Mutating a nanobody against a putative Se/S carrier protein-like domain

The target is a putative Se/S carrier protein-like domain-containing protein from Carnobacteriaceae.

Target sequence: MINRQHYGILVFESSSAASQAEIKMTEKNWSCRLIPIPEQLSAGCGLVLQLSVGDLKEIKTFITKEAISCDGIYEVKVSKERKKTVSPWKQ

Starting nanobody (numbered sequentially along the chain, as is the target): QVQLVESGGGLVQAEGSLRLSCLVSGDVDFSYATGWYRQAPGKQREFVARITFTGKLEYADSVRGRFTISKDNSKKTLYLQMGSLQPEDTAVYYCRLNYGRNYWGQGTQVTVSS

Structure prediction before any mutation:
Amino acid sequence: MINRQHYGILVFESSSAASQAEIKMTEKNWSCRLIPIPEQLSAGCGLVLQLSVGDLKEIKTFITKEAISCDGIYEVKVSKERKKTVSPWKQ
Amino acid sequence: QVQLVESGGGLVQAEGSLRLSCLVSGDVDFSYATGWYRQAPGKQREFVARITFTGKLEYADSVRGRFTISKDNSKKTLYLQMGSLQPEDTAVYYCRLNYGRNYWGQGTQVTVSS
Repeated sequence: MINRQHYGILVFESSSAASQAEIKMTEKNWSCRLIPIPEQLSAGCGLVLQLSVGDLKEIKTFITKEAISCDGIYEVKVSKERKKTVSPWKQ
Repeated sequence: QVQLVESGGGLVQAEGSLRLSCLVSGDVDFSYATGWYRQAPGKQREFVARITFTGKLEYADSVRGRFTISKDNSKKTLYLQMGSLQPEDTAVYYCRLNYGRNYWGQGTQVTVSS
């Protein structure tokens, strides 16, 4: 299950690419869902794929093997004041 | 602080070649998406080529077959080998790194004479 205060996201070139990735992650039984792109990464509207931090190592291996077009993996932490911090995921 | 510095631009005859370089400095993971964009006078900045987070190479249709993107992770340097250059390739070329935010270089001018 995805921790709402600490989760990973995969960023894609388009919302369509994010939707296709969601299908593939669901087929592999990883918990995932589409969410709006955090404002810290883009001022525009778009979707990213939310995932559990604990799954990110396996997911990185999978997307590399499948050559899934991905712009990056980030961690999101939400403070008690509901402030989001978005940083590049470090393995 | 992250910095991107382009070099290798200049004046070249049509059908000529140039190689652009972008040196990336700072505390970054160079596996993140990085690429080249260009902007001609009076036009919007347009995509040229990029290397994705998974290592996939992607090109705009207008440059496919003529340009080659590559990188050297040990030197944190991104390259664009440009061949069969035409006057319509004249633009300022920018490198980009998508790492937490978009980082852009200052640009390098490429001018292709007929």

All structures and changes in binding described here are computed predictions, and none comes from a laboratory measurement.

The first trial makes the mutation T52Q in CDR2 of the starting nanobody, which serves as the reference until something improves on it. Thr52 only grazes the target's Ser69 and Cys70. The mutation is computed to be unfavorable. No reliable binding pose emerges, so there are no new contacts to inspect. A long, flexible glutamine may be hard to accommodate where the loop runs close to the target's strand.

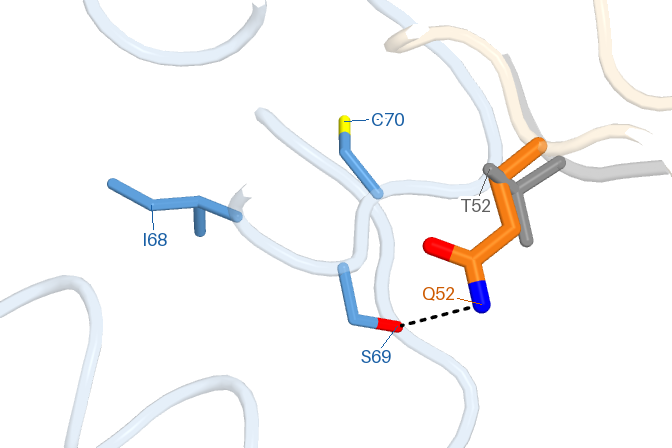
T52Q beside target Ile68, Ser69 and Cys70, with the old side chain in gray, the new one in orange and the target's residues in blue. Each close-up shows one of several predicted models, with close polar atoms joined by dashes; a bond that most other predictions lack is treated as absent in the text.

The second trial, Y99M, moves to CDR3, where Tyr99 rests against the target's Pro88. This change is computed to be unfavorable, and the nanobody's placement becomes uncertain. Aromatic rings stack well on proline, and methionine, though hydrophobic, probably cannot stand in for that flat face.

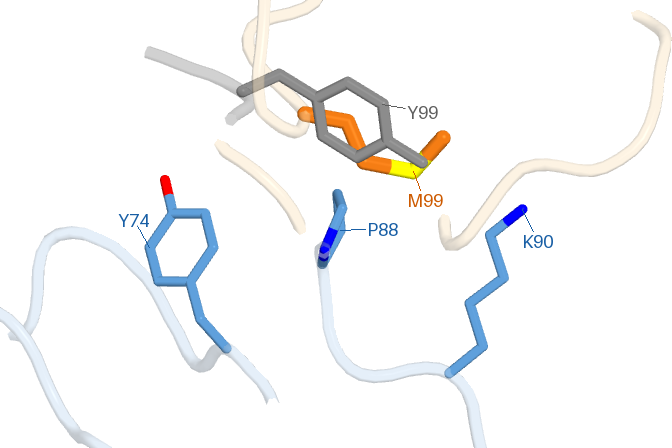
Y99M with target Tyr74, Pro88 and Lys90.

In the third trial, E58L replaces a CDR2 glutamate that hydrogen bonds to the target's Ser69. The computed effect is unfavorable, with no dependable model of the complex. Leucine cannot make the bond and would put a nonpolar group beside a hydroxyl, either of which could matter in this design.

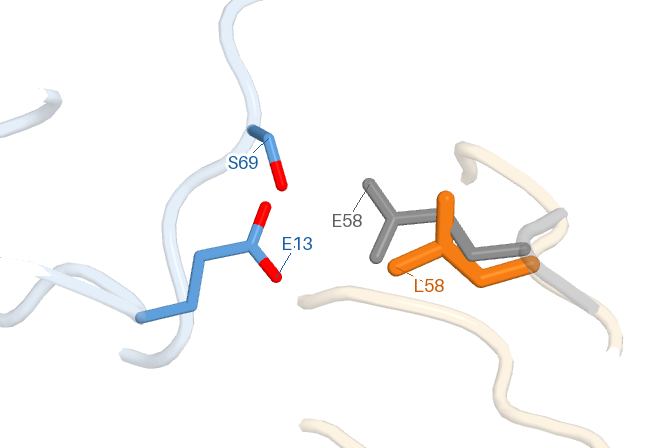
E58L with target Glu13 and Ser69.

The fourth trial, Y99W, puts a larger aromatic in place of the tyrosine that lies on the target's Pro88. It is computed to be unfavorable, and the pose is left unresolved. Aromatic character alone seems insufficient here. The indole may be too broad, or the wrong shape, for the space the tyrosine ring occupies.

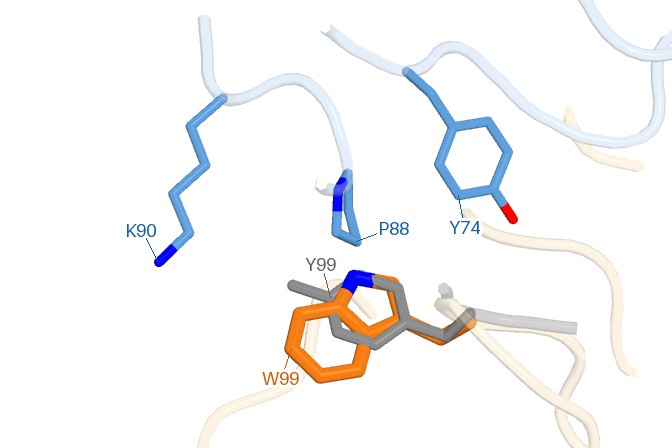
Y99W with target Tyr74, Pro88 and Lys90.

The fifth trial is F53D. In CDR2, Phe53 lies against the target's Lys60 and the stretch from Cys70 through Asp71 and Gly72 to Ile73, while its backbone hydrogen bonds to that of Cys70. The computed outcome is strongly unfavorable, and no convincing pose is found. Aspartate gives up the nonpolar surface that covered this patch and brings a negative charge near the target's Asp71. Any attraction to Lys60 apparently fails to compensate.

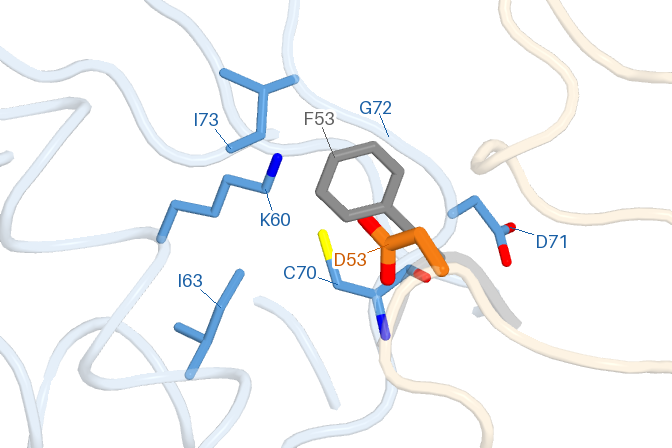
F53D, with the variant laid onto the reference pose, shown with target Lys60, Ile63, Cys70, Asp71, Gly72 and Ile73.

The sixth trial makes N98D in CDR3, where Asn98 hydrogen bonds to the target's Tyr74 through both its backbone and its side chain. The swap is computed to be unfavorable and leaves the binding mode in doubt. The two residues are nearly the same shape, so the likely cause is chemical. Aspartate lacks the amide's hydrogen bond donor, and it adds negative charge to a site that already holds the target's Asp71.

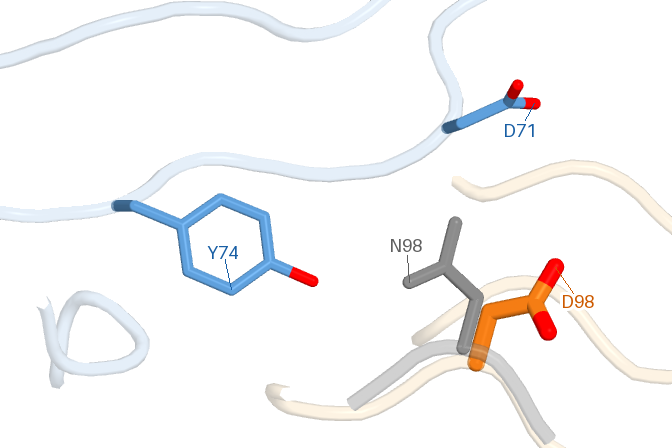
N98D with target Asp71 and Tyr74.

With F53S, the seventh trial puts a small, neutral, polar residue in place of the ring that spans the target's Lys60 and Cys70 to Ile73. This is computed to be strongly unfavorable, again without a trustworthy pose. Since serine is uncharged, repulsion is unlikely to be the whole explanation for the aspartate result. Both mutations strip away nonpolar packing, which this patch appears to need.

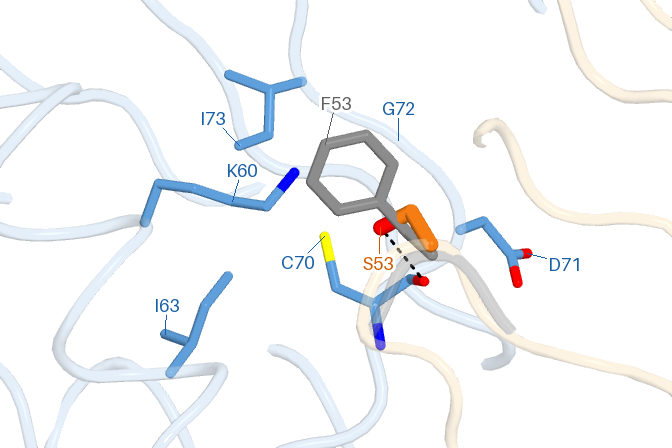
F53S with target Lys60, Ile63, Cys70, Asp71, Gly72 and Ile73.

The eighth trial, Y32K, is in CDR1. Tyr32 nestles against the target's Gly72, Ile73, Tyr74 and Pro88, and hydrogen bonds to the backbone of Ile73 and Trp89. The mutation is computed to be strongly unfavorable, and the nanobody has no well-defined position on the target. Tyrosine does two jobs here, covering a largely nonpolar surface and satisfying backbone groups. Lysine probably offers too little packing, and its charge would be costly to bury.

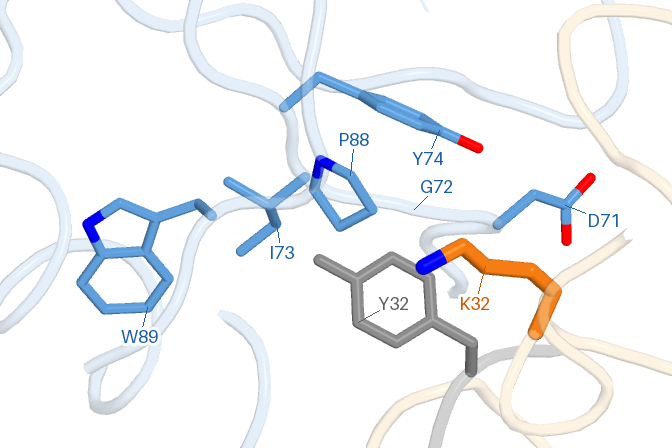
Y32K with target Asp71, Gly72, Ile73, Tyr74, Pro88 and Trp89.

The ninth trial, T52P, returns to the CDR2 threonine that brushes the target's Ser69 and Cys70. The computed effect is strongly favorable, and this design becomes the reference. Pro52 itself makes only glancing contact with Ser69, Cys70 and now Asp71. The new bonds appear two residues along, where the nanobody's Thr54 engages the backbone of the target's Cys70 through both its own backbone and its hydroxyl. Proline restricts the main chain, so it plausibly holds CDR2 in a shape that pairs well with the target's strand, something glutamine could not do. A residue with little contact of its own can still matter by positioning its neighbors.

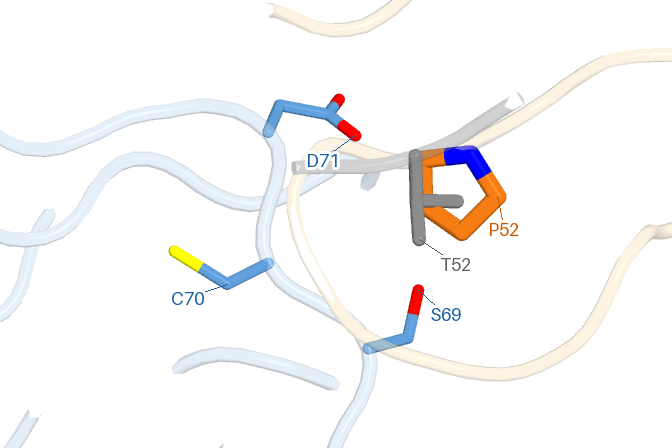
T52P with target Ser69, Cys70 and Asp71.

Working from the T52P reference, the tenth trial makes F53A, trimming to a methyl group the side chain that covers the target's Lys60 and Cys70 to Ile73. The change is computed to be unfavorable. A pose does survive: Ala53 keeps the backbone bond to Cys70 and still touches Asp71, and the nanobody's Ala33 gains a backbone hydrogen bond with Asp71. However, the packing against Lys60, Cys70, Gly72 and Ile73 is gone, and that loss presumably outweighs the new bond. Alanine cannot be ranked directly against serine or aspartate, which were tested without Pro52.

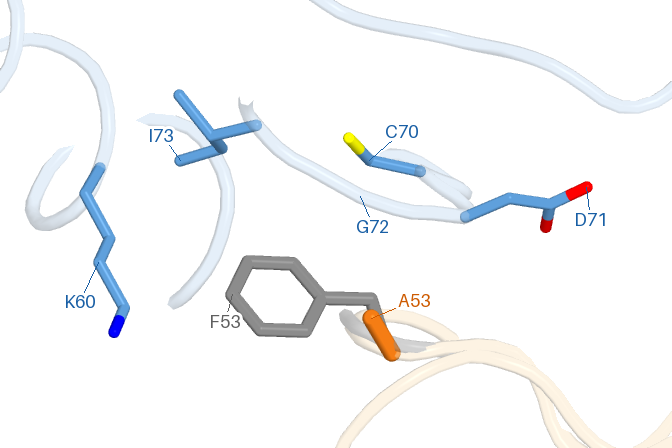
F53A with target Lys60, Cys70, Asp71, Gly72 and Ile73.

The eleventh trial, Y99D, exchanges the CDR3 ring on the target's Pro88 for a carboxylate. Its computed effect is strongly unfavorable, and the complex cannot be modelled with confidence. A short, charged side chain offers proline almost nothing to stack on and prefers to stay in water, which would explain a large penalty at a nonpolar contact.

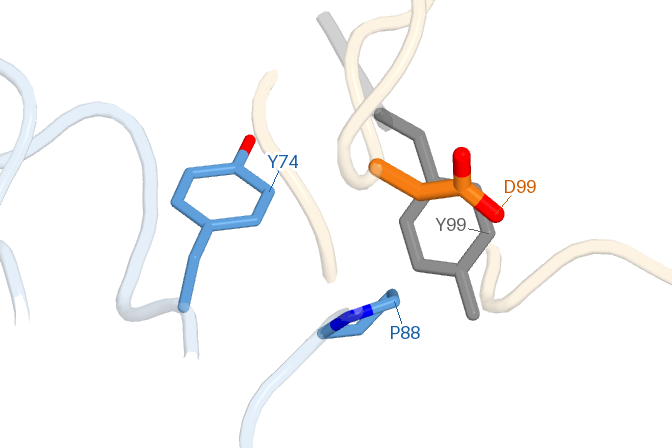
Y99D with target Tyr74 and Pro88.

In the twelfth trial, F53I puts a branched aliphatic residue where phenylalanine meets the target's Lys60 and Cys70 to Ile73. The mutation is computed to be strongly unfavorable, with no credible pose. Isoleucine fares worse than alanine on the same reference, so hydrophobicity is not enough. It branches at the beta carbon, right beside the main chain, and that bulk may interfere with the close backbone pairing at Cys70.

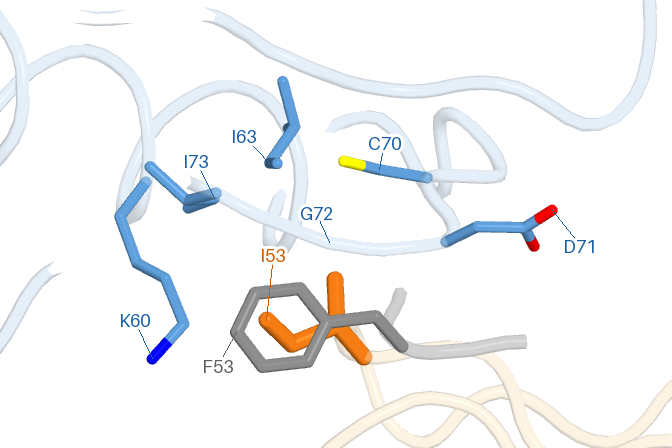
F53I with target Lys60, Ile63, Cys70, Asp71, Gly72 and Ile73.

The thirteenth trial, F53M, replaces the same ring, with the same contacts, by an unbranched thioether chain. This is computed to be strongly favorable, and T52P+F53M becomes the reference. Met53 keeps the backbone bond to the target's Cys70 and lies along Asp71, Gly72 and Ile73, though it no longer packs against Lys60 or Cys70. The nanobody's Ala33 forms the backbone bond with Asp71 that also appeared with alanine at position 53.

Taken together, the variants suggest that removing the rigid ring lets the nanobody settle against the target's strand, while methionine retains packing on Gly72 and Ile73 that alanine cannot supply. It also avoids the branching of isoleucine and the polarity of serine and aspartate. The bond from the nanobody's Glu58 to the target's Ser69 disappears, so that contact seems dispensable in this design, although changing Glu58 was unfavorable in the starting one.

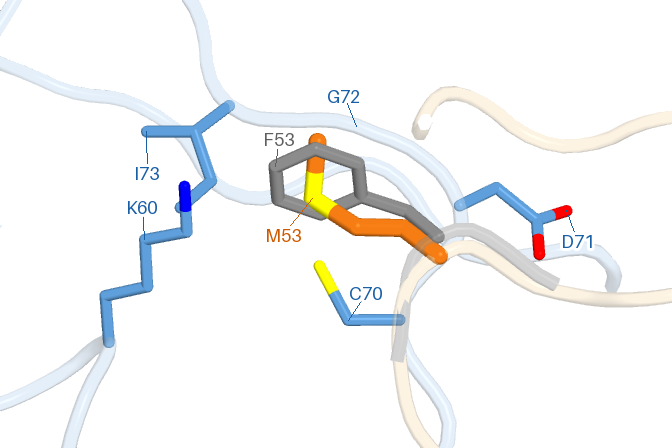
F53M with target Lys60, Cys70, Asp71, Gly72 and Ile73.

The fourteenth trial, Y99F, removes only the hydroxyl from the tyrosine resting on the target's Pro88. The change is computed to be essentially neutral, so the reference keeps Tyr99. Phe99 sits against Pro88 as the tyrosine does. Alongside the methionine, tryptophan and aspartate results, this suggests that the six-membered ring is what counts and the hydroxyl adds little.

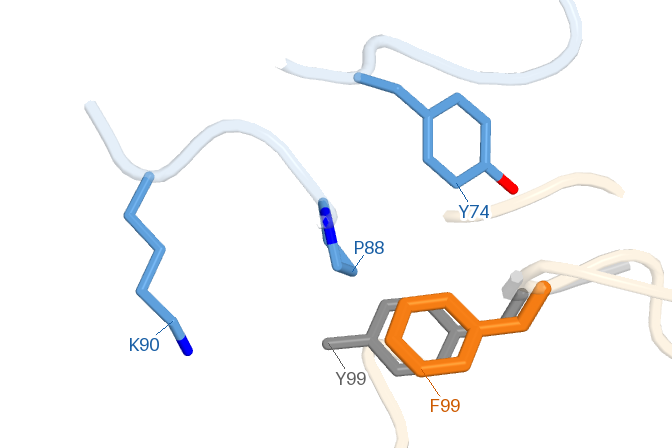
Y99F with target Tyr74, Pro88 and Lys90.

The fifteenth trial is T54V in CDR2. Thr54 leans on Ile63 and Thr64 in the target's helix, bonds through its hydroxyl to the backbone of Ile68 and Cys70, and pairs its own backbone with Cys70. The computed result is unfavorable. Val54 preserves the helix contacts and the backbone pairing but loses both side-chain hydrogen bonds. Because valine is almost the same shape as threonine, the comparison points fairly cleanly to the hydroxyl, whose removal probably leaves target backbone groups covered but unsatisfied.

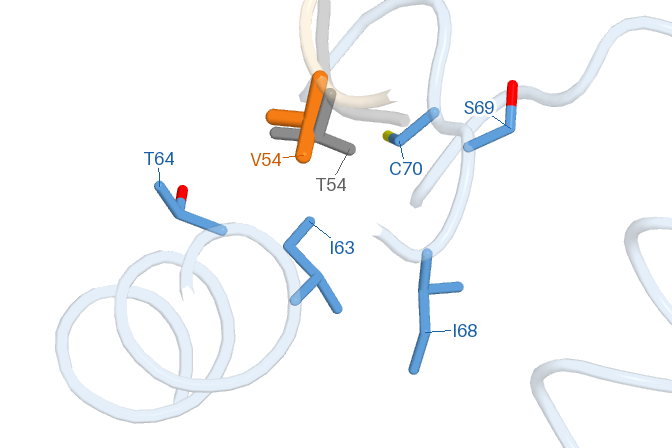
T54V with target Ile63, Thr64, Ile68, Ser69 and Cys70.

In the sixteenth trial, G100F adds a ring to a CDR3 glycine whose one contact is a backbone hydrogen bond to the target's Tyr74. The mutation is computed to be favorable and is carried into the reference. Phe100 keeps that bond, packs among the target's Leu41, Tyr74, Val86, Ser87 and Pro88, and makes a backbone hydrogen bond with Ser42. The nanobody's Asn98 also bonds to the Ser42 backbone, and Thr54 picks up contact with the target's Lys60. The ring likely fills a mostly hydrophobic hollow that glycine left empty, helping to seat CDR3 against the loop that carries Ser42.

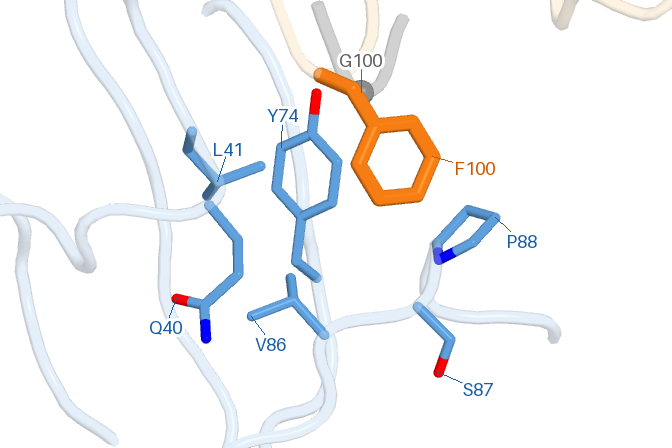
G100F with target Gln40, Leu41, Tyr74, Val86, Ser87 and Pro88.

The best design of the run is T52P+F53M+G100F. It is predicted to bind far better than the starting nanobody, and its interface is modelled with confidence.

Final sequence: QVQLVESGGGLVQAEGSLRLSCLVSGDVDFSYATGWYRQAPGKQREFVARIPMTGKLEYADSVRGRFTISKDNSKKTLYLQMGSLQPEDTAVYYCRLNYFRNYWGQGTQVTVSS

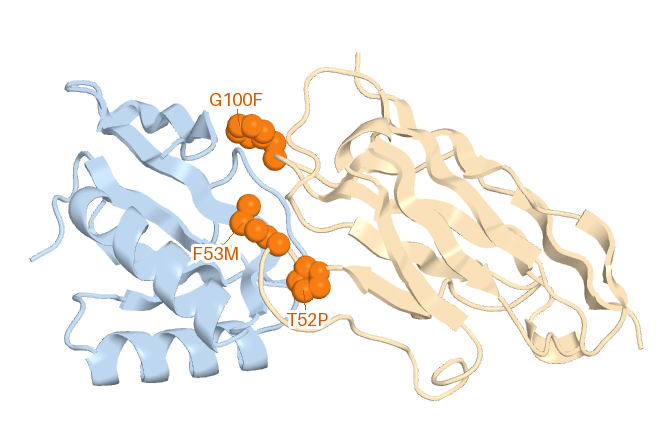
The whole final complex, with the target in pale blue, the nanobody in pale orange and the side chains that differ from the start as orange spheres.

The predictions favor a binder that pairs closely with the target's strand from Cys70 to Ile73. In CDR2, that means proline at 52, apparently to shape the loop, a long, unbranched nonpolar side chain such as methionine at 53, and threonine at 54 to bond with the target's backbone. In CDR1, Ala33 adds backbone pairing with the target's Asp71, and Tyr32 provides a ring over Gly72 and Tyr74 with a hydrogen bond to Ile73.

In CDR3, they favor tyrosine or phenylalanine at 99 against the target's Pro88, and phenylalanine at 100 among Leu41, Tyr74, Val86 and Pro88. Asparagine, which ends up bonded to the target's Ser42, is preferred to aspartate at 98. The final model also meets the target's acidic residues with complementary groups: the nanobody's Arg50 forms a salt bridge with Asp71, while Arg96 and the framework Tyr37 engage Glu13, though no trial tests these positions.

The predictions argue against small, polar or beta-branched residues at 53, glutamine at 52, lysine at 32, and aspartate at any of 53, 98 and 99. They also discourage losing the hydroxyl at 54, replacing the six-membered ring at 99 and, at least in the starting design, putting leucine at 58.